Nanobody design against a Bacillus DUF2314 domain-containing protein

The nanobody covers a patch of strands and adjoining loops on a DUF2314 domain-containing protein from Bacillus. The strands present a tryptophan and a leucine among charged, mostly basic side chains, while the loops add aromatic, polar and charged groups. All structures and effects on binding described here are computed, reflecting a prediction model's assessment of the interface rather than any measurement.

Target sequence: MTWYLDNVYELNKEAPYTFYLPSSEVLEKLKVGDLVKLIFVSKNEEEDGFNGERMWVEIIERNEKKFVGELSNEPYRLDLKIGDKISFGMENICGARRSRVSNAGA

Starting nanobody: QVQLVESGGGLVQTGGSLRLSCAASGRSLSNYVMGWFRQAPGKEREFVSSISWIGGSTFYANSVKGRFTISRDNAKNTVYLQMNSLKAEDTAVYYCAASDGSGIPYIREEFYEYWGQGTQVTVSS

Backbone model:
Amino acid sequence: MTWYLDNVYELNKEAPYTFYLPSSEVLEKLKVGDLVKLIFVSKNEEEDGFNGERMWVEIIERNEKKFVGELSNEPYRLDLKIGDKISFGMENICGARRSRVSNAGA
Amino acid sequence: QVQLVESGGGLVQTGGSLRLSCAASGRSLSNYVMGWFRQAPGKEREFVSSISWIGGSTFYANSVKGRFTISRDNAKNTVYLQMNSLKAEDTAVYYCAASDGSGIPYIREEFYEYWGQGTQVTVSS
């Protein structure tokens, strides 16, 4: 395992004027087919100092505050691919988009 | 907070060229993926081109490949779309978009958080 998900509550605490969280109403209404943006942090040190990627994940399962999703965009450098299963919680979500037309499976 | 303003649209004859600009304010976009989308009357908005922030990787819709070139000038906080060999089917409102995400080719409009208000491009015969 070469990466972990960052905690957006800690990021907001460190940078409250520039790092915003989704509203509680948005988070409560998230369902299968919606997109969430997560921050993937590489455990490997990179020479250019860049070690994180903010990527979109489509929710495929929700149990209260725990989610499983599928990676929806191709990483720049992390060892992940579209379709990979990602487990995450509310504390990992930095952005959200409601699924358009409910056809995310197409 | 990021604001995007497109410019450079207008009326041009088939075979002509235009250069669109997208000026950003409120925040430096040097670490943002930038994209261009367009929407013709009565049609869904469609992907045109994108440019990543690392390495300058670029991607194009098949309908514009070879004719359009996306570029960015981080010192001016501006993204450009050079449009050559324009065709009637290129007539549309062109939108600039930005995301603080990472990844390539970044073609889905849902990935972009910030949008300009658009600039009209009209190609006449």

Residues are numbered sequentially along each chain, without an antibody numbering scheme. At the start, most contacts come from the binder's third complementarity-determining loop, CDR3. Its Asp100 forms salt bridges with target Lys37 and Arg54, and its Glu113 also pairs with Lys37. Binder Ser102 hydrogen-bonds to target Glu53, while binder Tyr106 and Phe111 rest against target Trp56. In CDR2, Trp53 and Ile54 lie against target Phe50. Framework Glu44 and CDR3 Glu109 pair with target Arg100. Each step modifies the best design so far, called the incumbent.

1. The CDR3 replacements G103A and I104V are predicted to weaken binding. Binder Gly103 only grazes the target, whereas Ala103 lies against target Phe50 and Tyr76. Val104 touches target Glu74 and Tyr76 but lacks the backbone hydrogen bond that Ile104 makes with Glu74. Binder Ser102 also loses its hold on target Glu53 and Asn73. These losses may outweigh the added packing and new hydrogen bonds to target Lys37, and the starting design remains the incumbent.

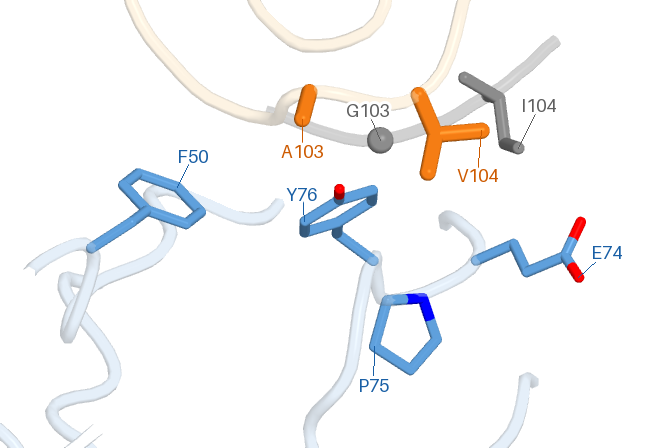
G103A and I104V near target Phe50, Glu74 and Tyr76, with the old binder laid onto the new pose; old side chains are gray, new ones orange and target residues blue. Each close-up shows one of several predicted models, with close polar atoms joined by dashes; the text follows the consensus of the predictions, so the two can differ.

2. With P105N and E113W in CDR3, computed binding goes down sharply. In the incumbent, Pro105 brushes target Glu74 and Glu113 pairs with target Lys37. The variant cannot be placed reliably on the target, so its contacts are unknown. Loss of either proline's rigidity or glutamate's charge could be responsible.

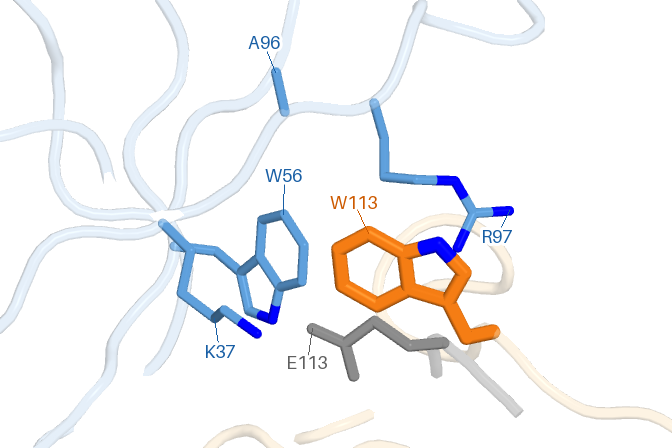
E113W beside target Lys37, Trp56 and Arg97.

3. Combining G103S and E113D in CDR3 is expected to reduce affinity greatly. Serine adds a side chain where binder Gly103 skims the target loop from Asn73 to Tyr76. Aspartate keeps the charge of binder Glu113 but has less reach toward target Lys37. No dependable pose emerges, and the two effects cannot be separated.

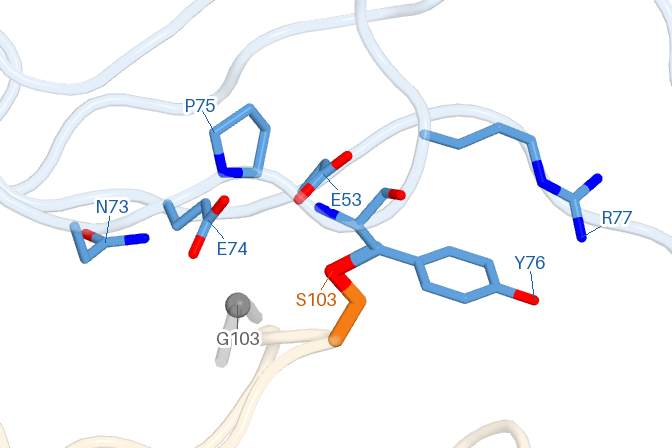
G103S near target Glu53, Asn73, Glu74 and Tyr76.

4. This step pairs G55S in CDR2 with R108Y in CDR3, and computed binding falls steeply. Binder Gly55 makes only glancing contact with target Tyr76, as binder Arg108 does with target Leu35 and Ser72. The variant's placement is uncertain, and these faint contacts do not explain so large an effect.

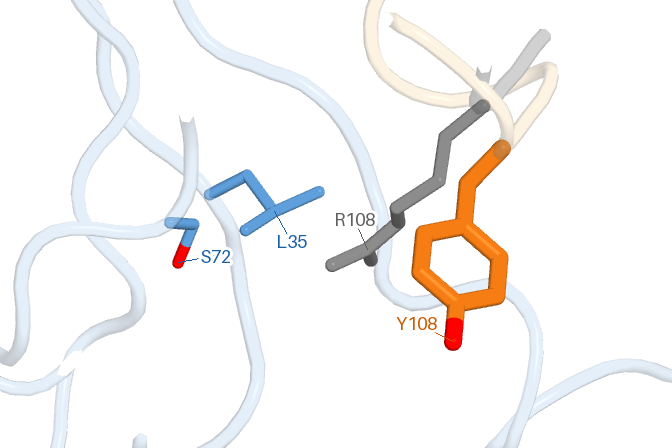
R108Y with target Leu35 and Ser72.

5. The single CDR3 replacement G101Q is expected to reduce affinity. Where binder Gly101 scarcely meets target Arg54, glutamine rests on target Trp56 and hydrogen-bonds to Asn73. Binder Arg27, in CDR1, gains a hydrogen bond to the backbone of target Thr18. However, binder Ser102 loses its bonds to target Glu53 and Asn73, and binder Tyr106 its bond to Trp56. The glutamine seems to gain contacts at its neighbors' expense.

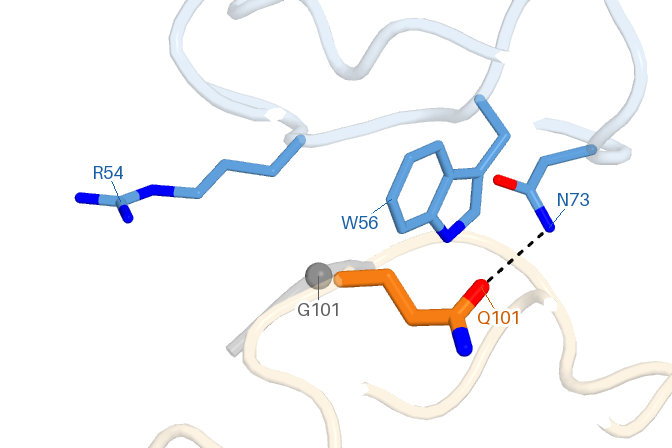
G101Q among target Arg54, Trp56 and Asn73.

6. Together, I54S in CDR2 and E113D in CDR3 are predicted to weaken binding severely. Serine removes the hydrophobic bulk that binder Ile54 sets against target Phe50 and Tyr76, and aspartate again shortens the partner of target Lys37. No reliable complex is modelled. The similar result in step 3 casts suspicion on E113D, although neither step isolates it.

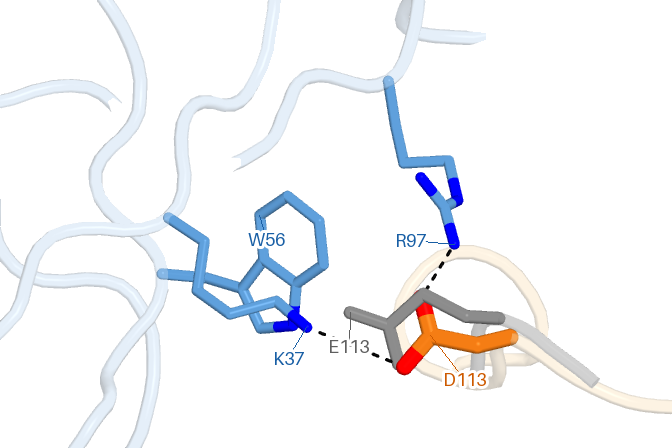
E113D near target Lys37, Trp56 and Arg97.

7. With I104R and I107D in CDR3, computed binding goes up. Binder Arg104 retains isoleucine's backbone hydrogen bond with target Glu74, adds a salt bridge to that residue and lies against target Tyr76. Binder position 107 has no persistent target contact before or after. The new charge pair is therefore the likelier cause, though the replacements are not tested apart. Despite losing some hydrogen bonds, including that from binder Tyr106 to target Trp56, this variant becomes the incumbent, and both replacements carry forward.

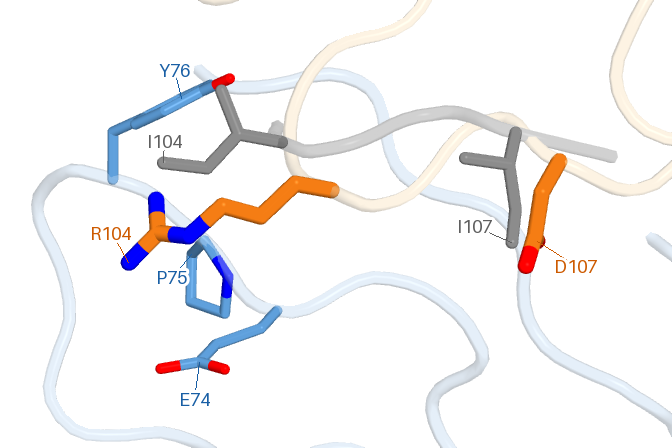
I104R and I107D, shown with target Glu74, Pro75 and Tyr76.

8. The CDR3 replacement D100F is expected to reduce affinity greatly relative to the new incumbent. Binder Asp100 forms salt bridges with target Lys37 and Arg54. Phenylalanine leans on Arg54 and makes a backbone hydrogen bond to Lys37, but its neutral ring can form neither bridge. Packing appears to be a poor substitute for negative charge at this basic site.

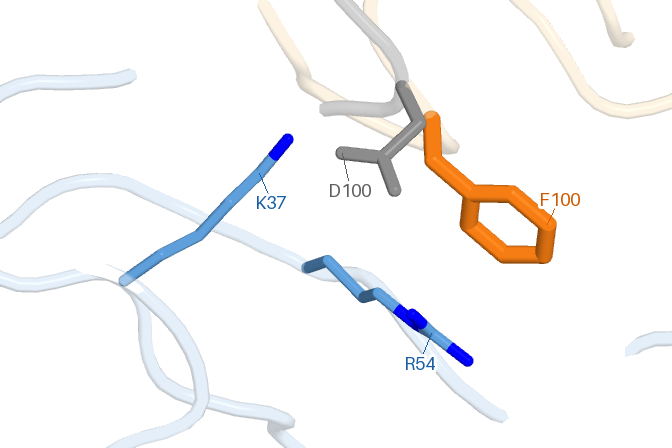
D100F with target Lys37 and Arg54.

9. Computed binding goes down sharply with E113I, near the end of CDR3. The incumbent's Glu113 pairs with target Lys37 and lies against target Trp56. Isoleucine might suit the tryptophan but offers the lysine no charge partner. The variant has no trustworthy pose, so the missing salt bridge is an inferred cause.

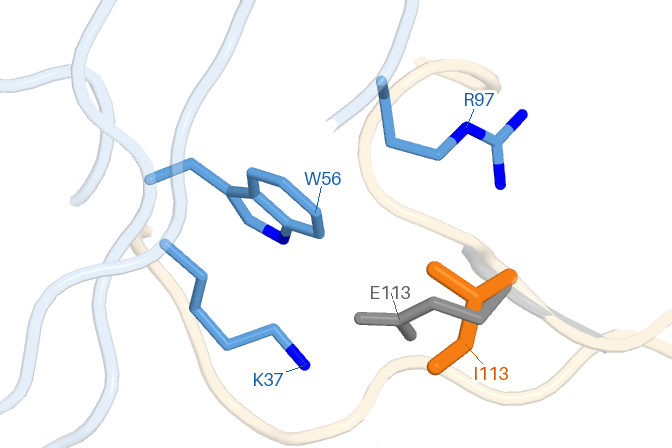
E113I laid onto the earlier design's pose, near target Lys37, Trp56 and Arg97.

10. On its own, G103M in CDR3 is predicted to weaken binding severely. Binder Gly103 lightly touches target Glu53, Met55 and the loop from Asn73 to Tyr76, while the methionine variant cannot be positioned with confidence. Glycine may be needed for its small size or backbone freedom, which would also fit steps 1 and 3. Light contact need not mean spare room.

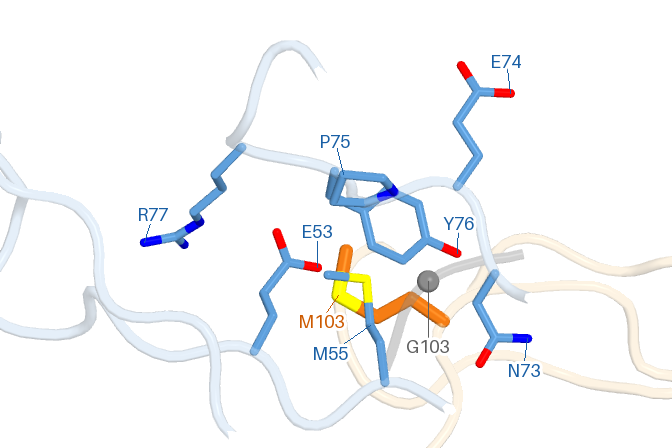
G103M laid onto the earlier design's pose, near target Glu53, Met55, Asn73 and Tyr76.

11. When CDR3 receives S102D, computed binding drops steeply. Like serine, binder Asp102 touches target Glu53 and pairs its backbone with that of target Arg54. It even adds hydrogen bonds to the Arg54 backbone and target Asn73. However, the hydrogen bond to Glu53 disappears, as does that between binder Tyr112 and target Arg97. Exchanging a hydroxyl donor for a negative charge beside a glutamate probably creates repulsion.

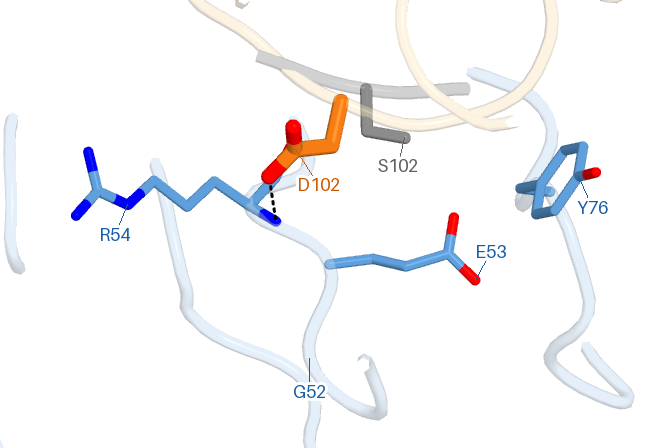
S102D beside target Glu53, Arg54 and Tyr76.

12. At the same position, S102Y is expected to reduce affinity by a wide margin. Binder Ser102 fits against target Glu53 and Arg54, whereas the tyrosine variant yields no dependable pose. Tyrosine also has a hydroxyl, but carries it beyond a large ring, probably too far out to reproduce serine's bond to Glu53.

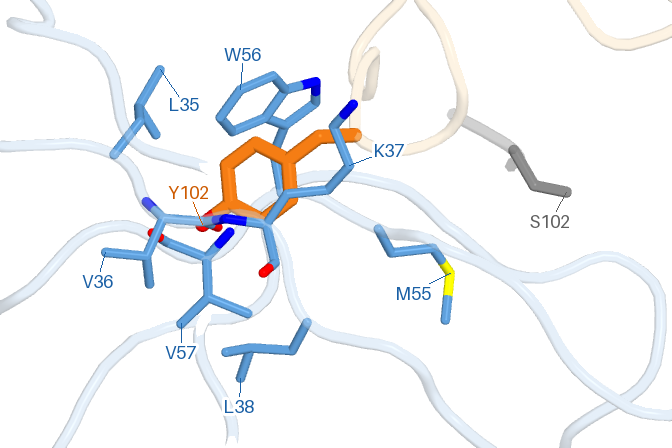
S102Y laid onto the earlier design's pose, near target Leu35, Lys37, Met55 and Trp56.

13. The CDR3 replacement E113W, now made alone, is predicted to weaken binding greatly. It removes the carboxylate that pairs with target Lys37, and the complex is too uncertain to show whether the new ring meets target Trp56 as glutamate does. Together with the isoleucine and aspartate variants, this suggests that both charge and reach matter here.

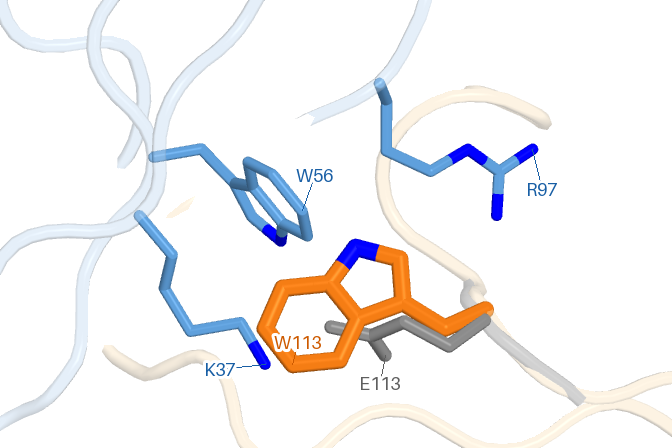
E113W laid onto the earlier design's pose, beside target Lys37, Trp56 and Arg97.

14. The adjacent CDR3 replacements S102G and G103P send computed binding far down. Binder Gly102 keeps the backbone pairing with target Arg54 but loses serine's contacts with target Glu53. Pro103 presses on target Glu53 and Tyr76, which glycine only skims. Backbone hydrogen bonds also vanish between binder Arg104 and target Glu74, and between binder Phe111 and target Trp56. The missing hydroxyl, proline's constraint on the loop, or both may be responsible.

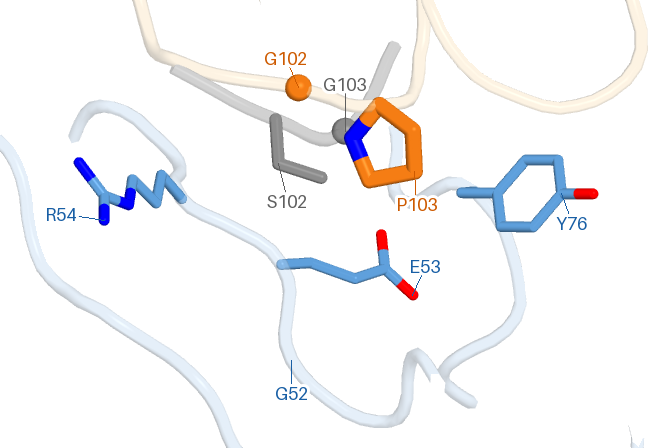
S102G and G103P near target Glu53, Arg54 and Tyr76, with the old binder laid onto the new pose.

15. Introducing R104Y and E110I into CDR3 is expected to reduce affinity sharply. Binder Tyr104 keeps the backbone bond with target Glu74 and lies against Glu74 and Tyr76, but arginine's salt bridge is gone. Binder Ile110 preserves glutamate's contact with target Leu35, touches target Ser99 and gains a backbone bond to target Arg97. The lost charge pair is a plausible cause, consistent with step 7, although E110I may contribute.

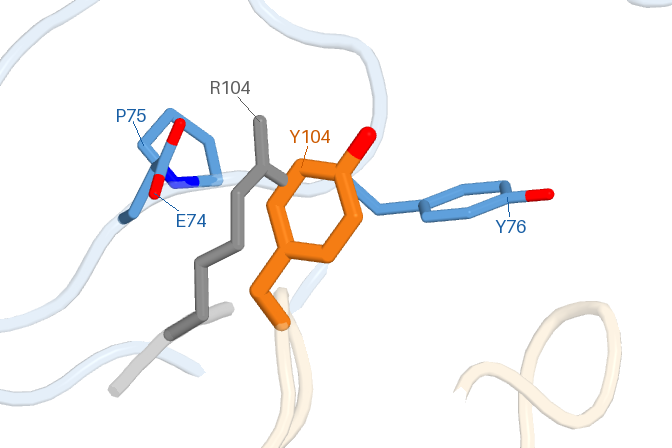
R104Y with target Glu74, Pro75 and Tyr76.

16. The CDR3 replacement G101Y is predicted to strengthen binding greatly. Binder Gly101 hardly reaches target Lys37 and Arg54, whereas tyrosine settles against target Trp56 and Asn73. Binder Arg27 and Gly103 gain hydrogen bonds to target Thr18 and Asn73, respectively, and binder Ile54 regains contact with target Phe50. Some packing is lost, including binder Tyr106 on Trp56 and binder Arg104 on target Tyr76. Glutamine also reaches Trp56 in step 5, so filling the space seems insufficient. A flat ring may fit better, and here binder Ser102 keeps its hydrogen bond to target Glu53, though the two steps start from different incumbents. This variant becomes the incumbent.

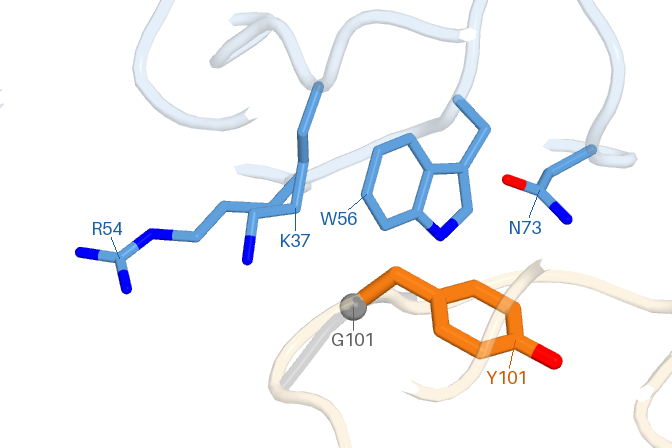
G101Y among target Lys37, Arg54, Trp56 and Asn73.

The best design overall carries G101Y, I104R and I107D. Its interface is modelled with confidence, and its predicted binding is far stronger than that of the starting nanobody.

Final sequence: QVQLVESGGGLVQTGGSLRLSCAASGRSLSNYVMGWFRQAPGKEREFVSSISWIGGSTFYANSVKGRFTISRDNAKNTVYLQMNSLKAEDTAVYYCAASDYSGRPYDREEFYEYWGQGTQVTVSS

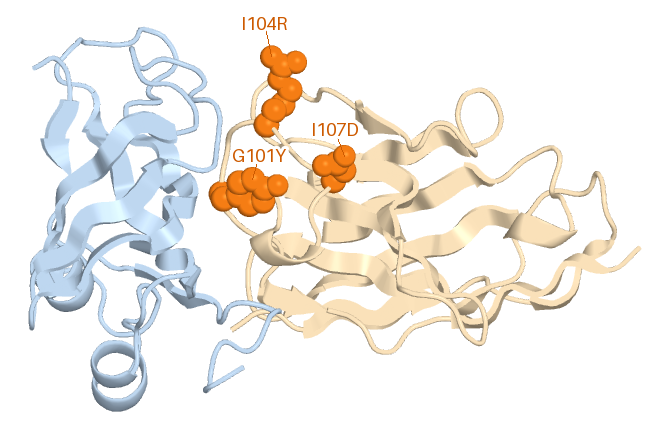
The whole final complex, with the target pale blue, the binder pale orange and the side chains that differ from the start as orange spheres.

Against this target, the predictions favor a CDR3 that matches the local charges: binder Asp100 for target Lys37 and Arg54, Glu113 for Lys37, and probably Arg104 for target Glu74. They also favor tyrosine at binder position 101 against target Trp56 and Asn73, a small hydrogen-bond donor at 102 for target Glu53, and glycine at 103. Other contacts support the modelled interface without being tested individually: binder Trp53 and Ile54 cover target Phe50, binder Phe111 lies on target Leu35 and Trp56, and binder Glu109 pairs with target Arg100.

The predictions disfavor hydrophobic replacements for the binder's acids at 100 and 113, negative charge or a large ring at 102, and bulk at 103. Added packing appears to help when the salt bridges and the serine's hydrogen bond to target Glu53 survive alongside it.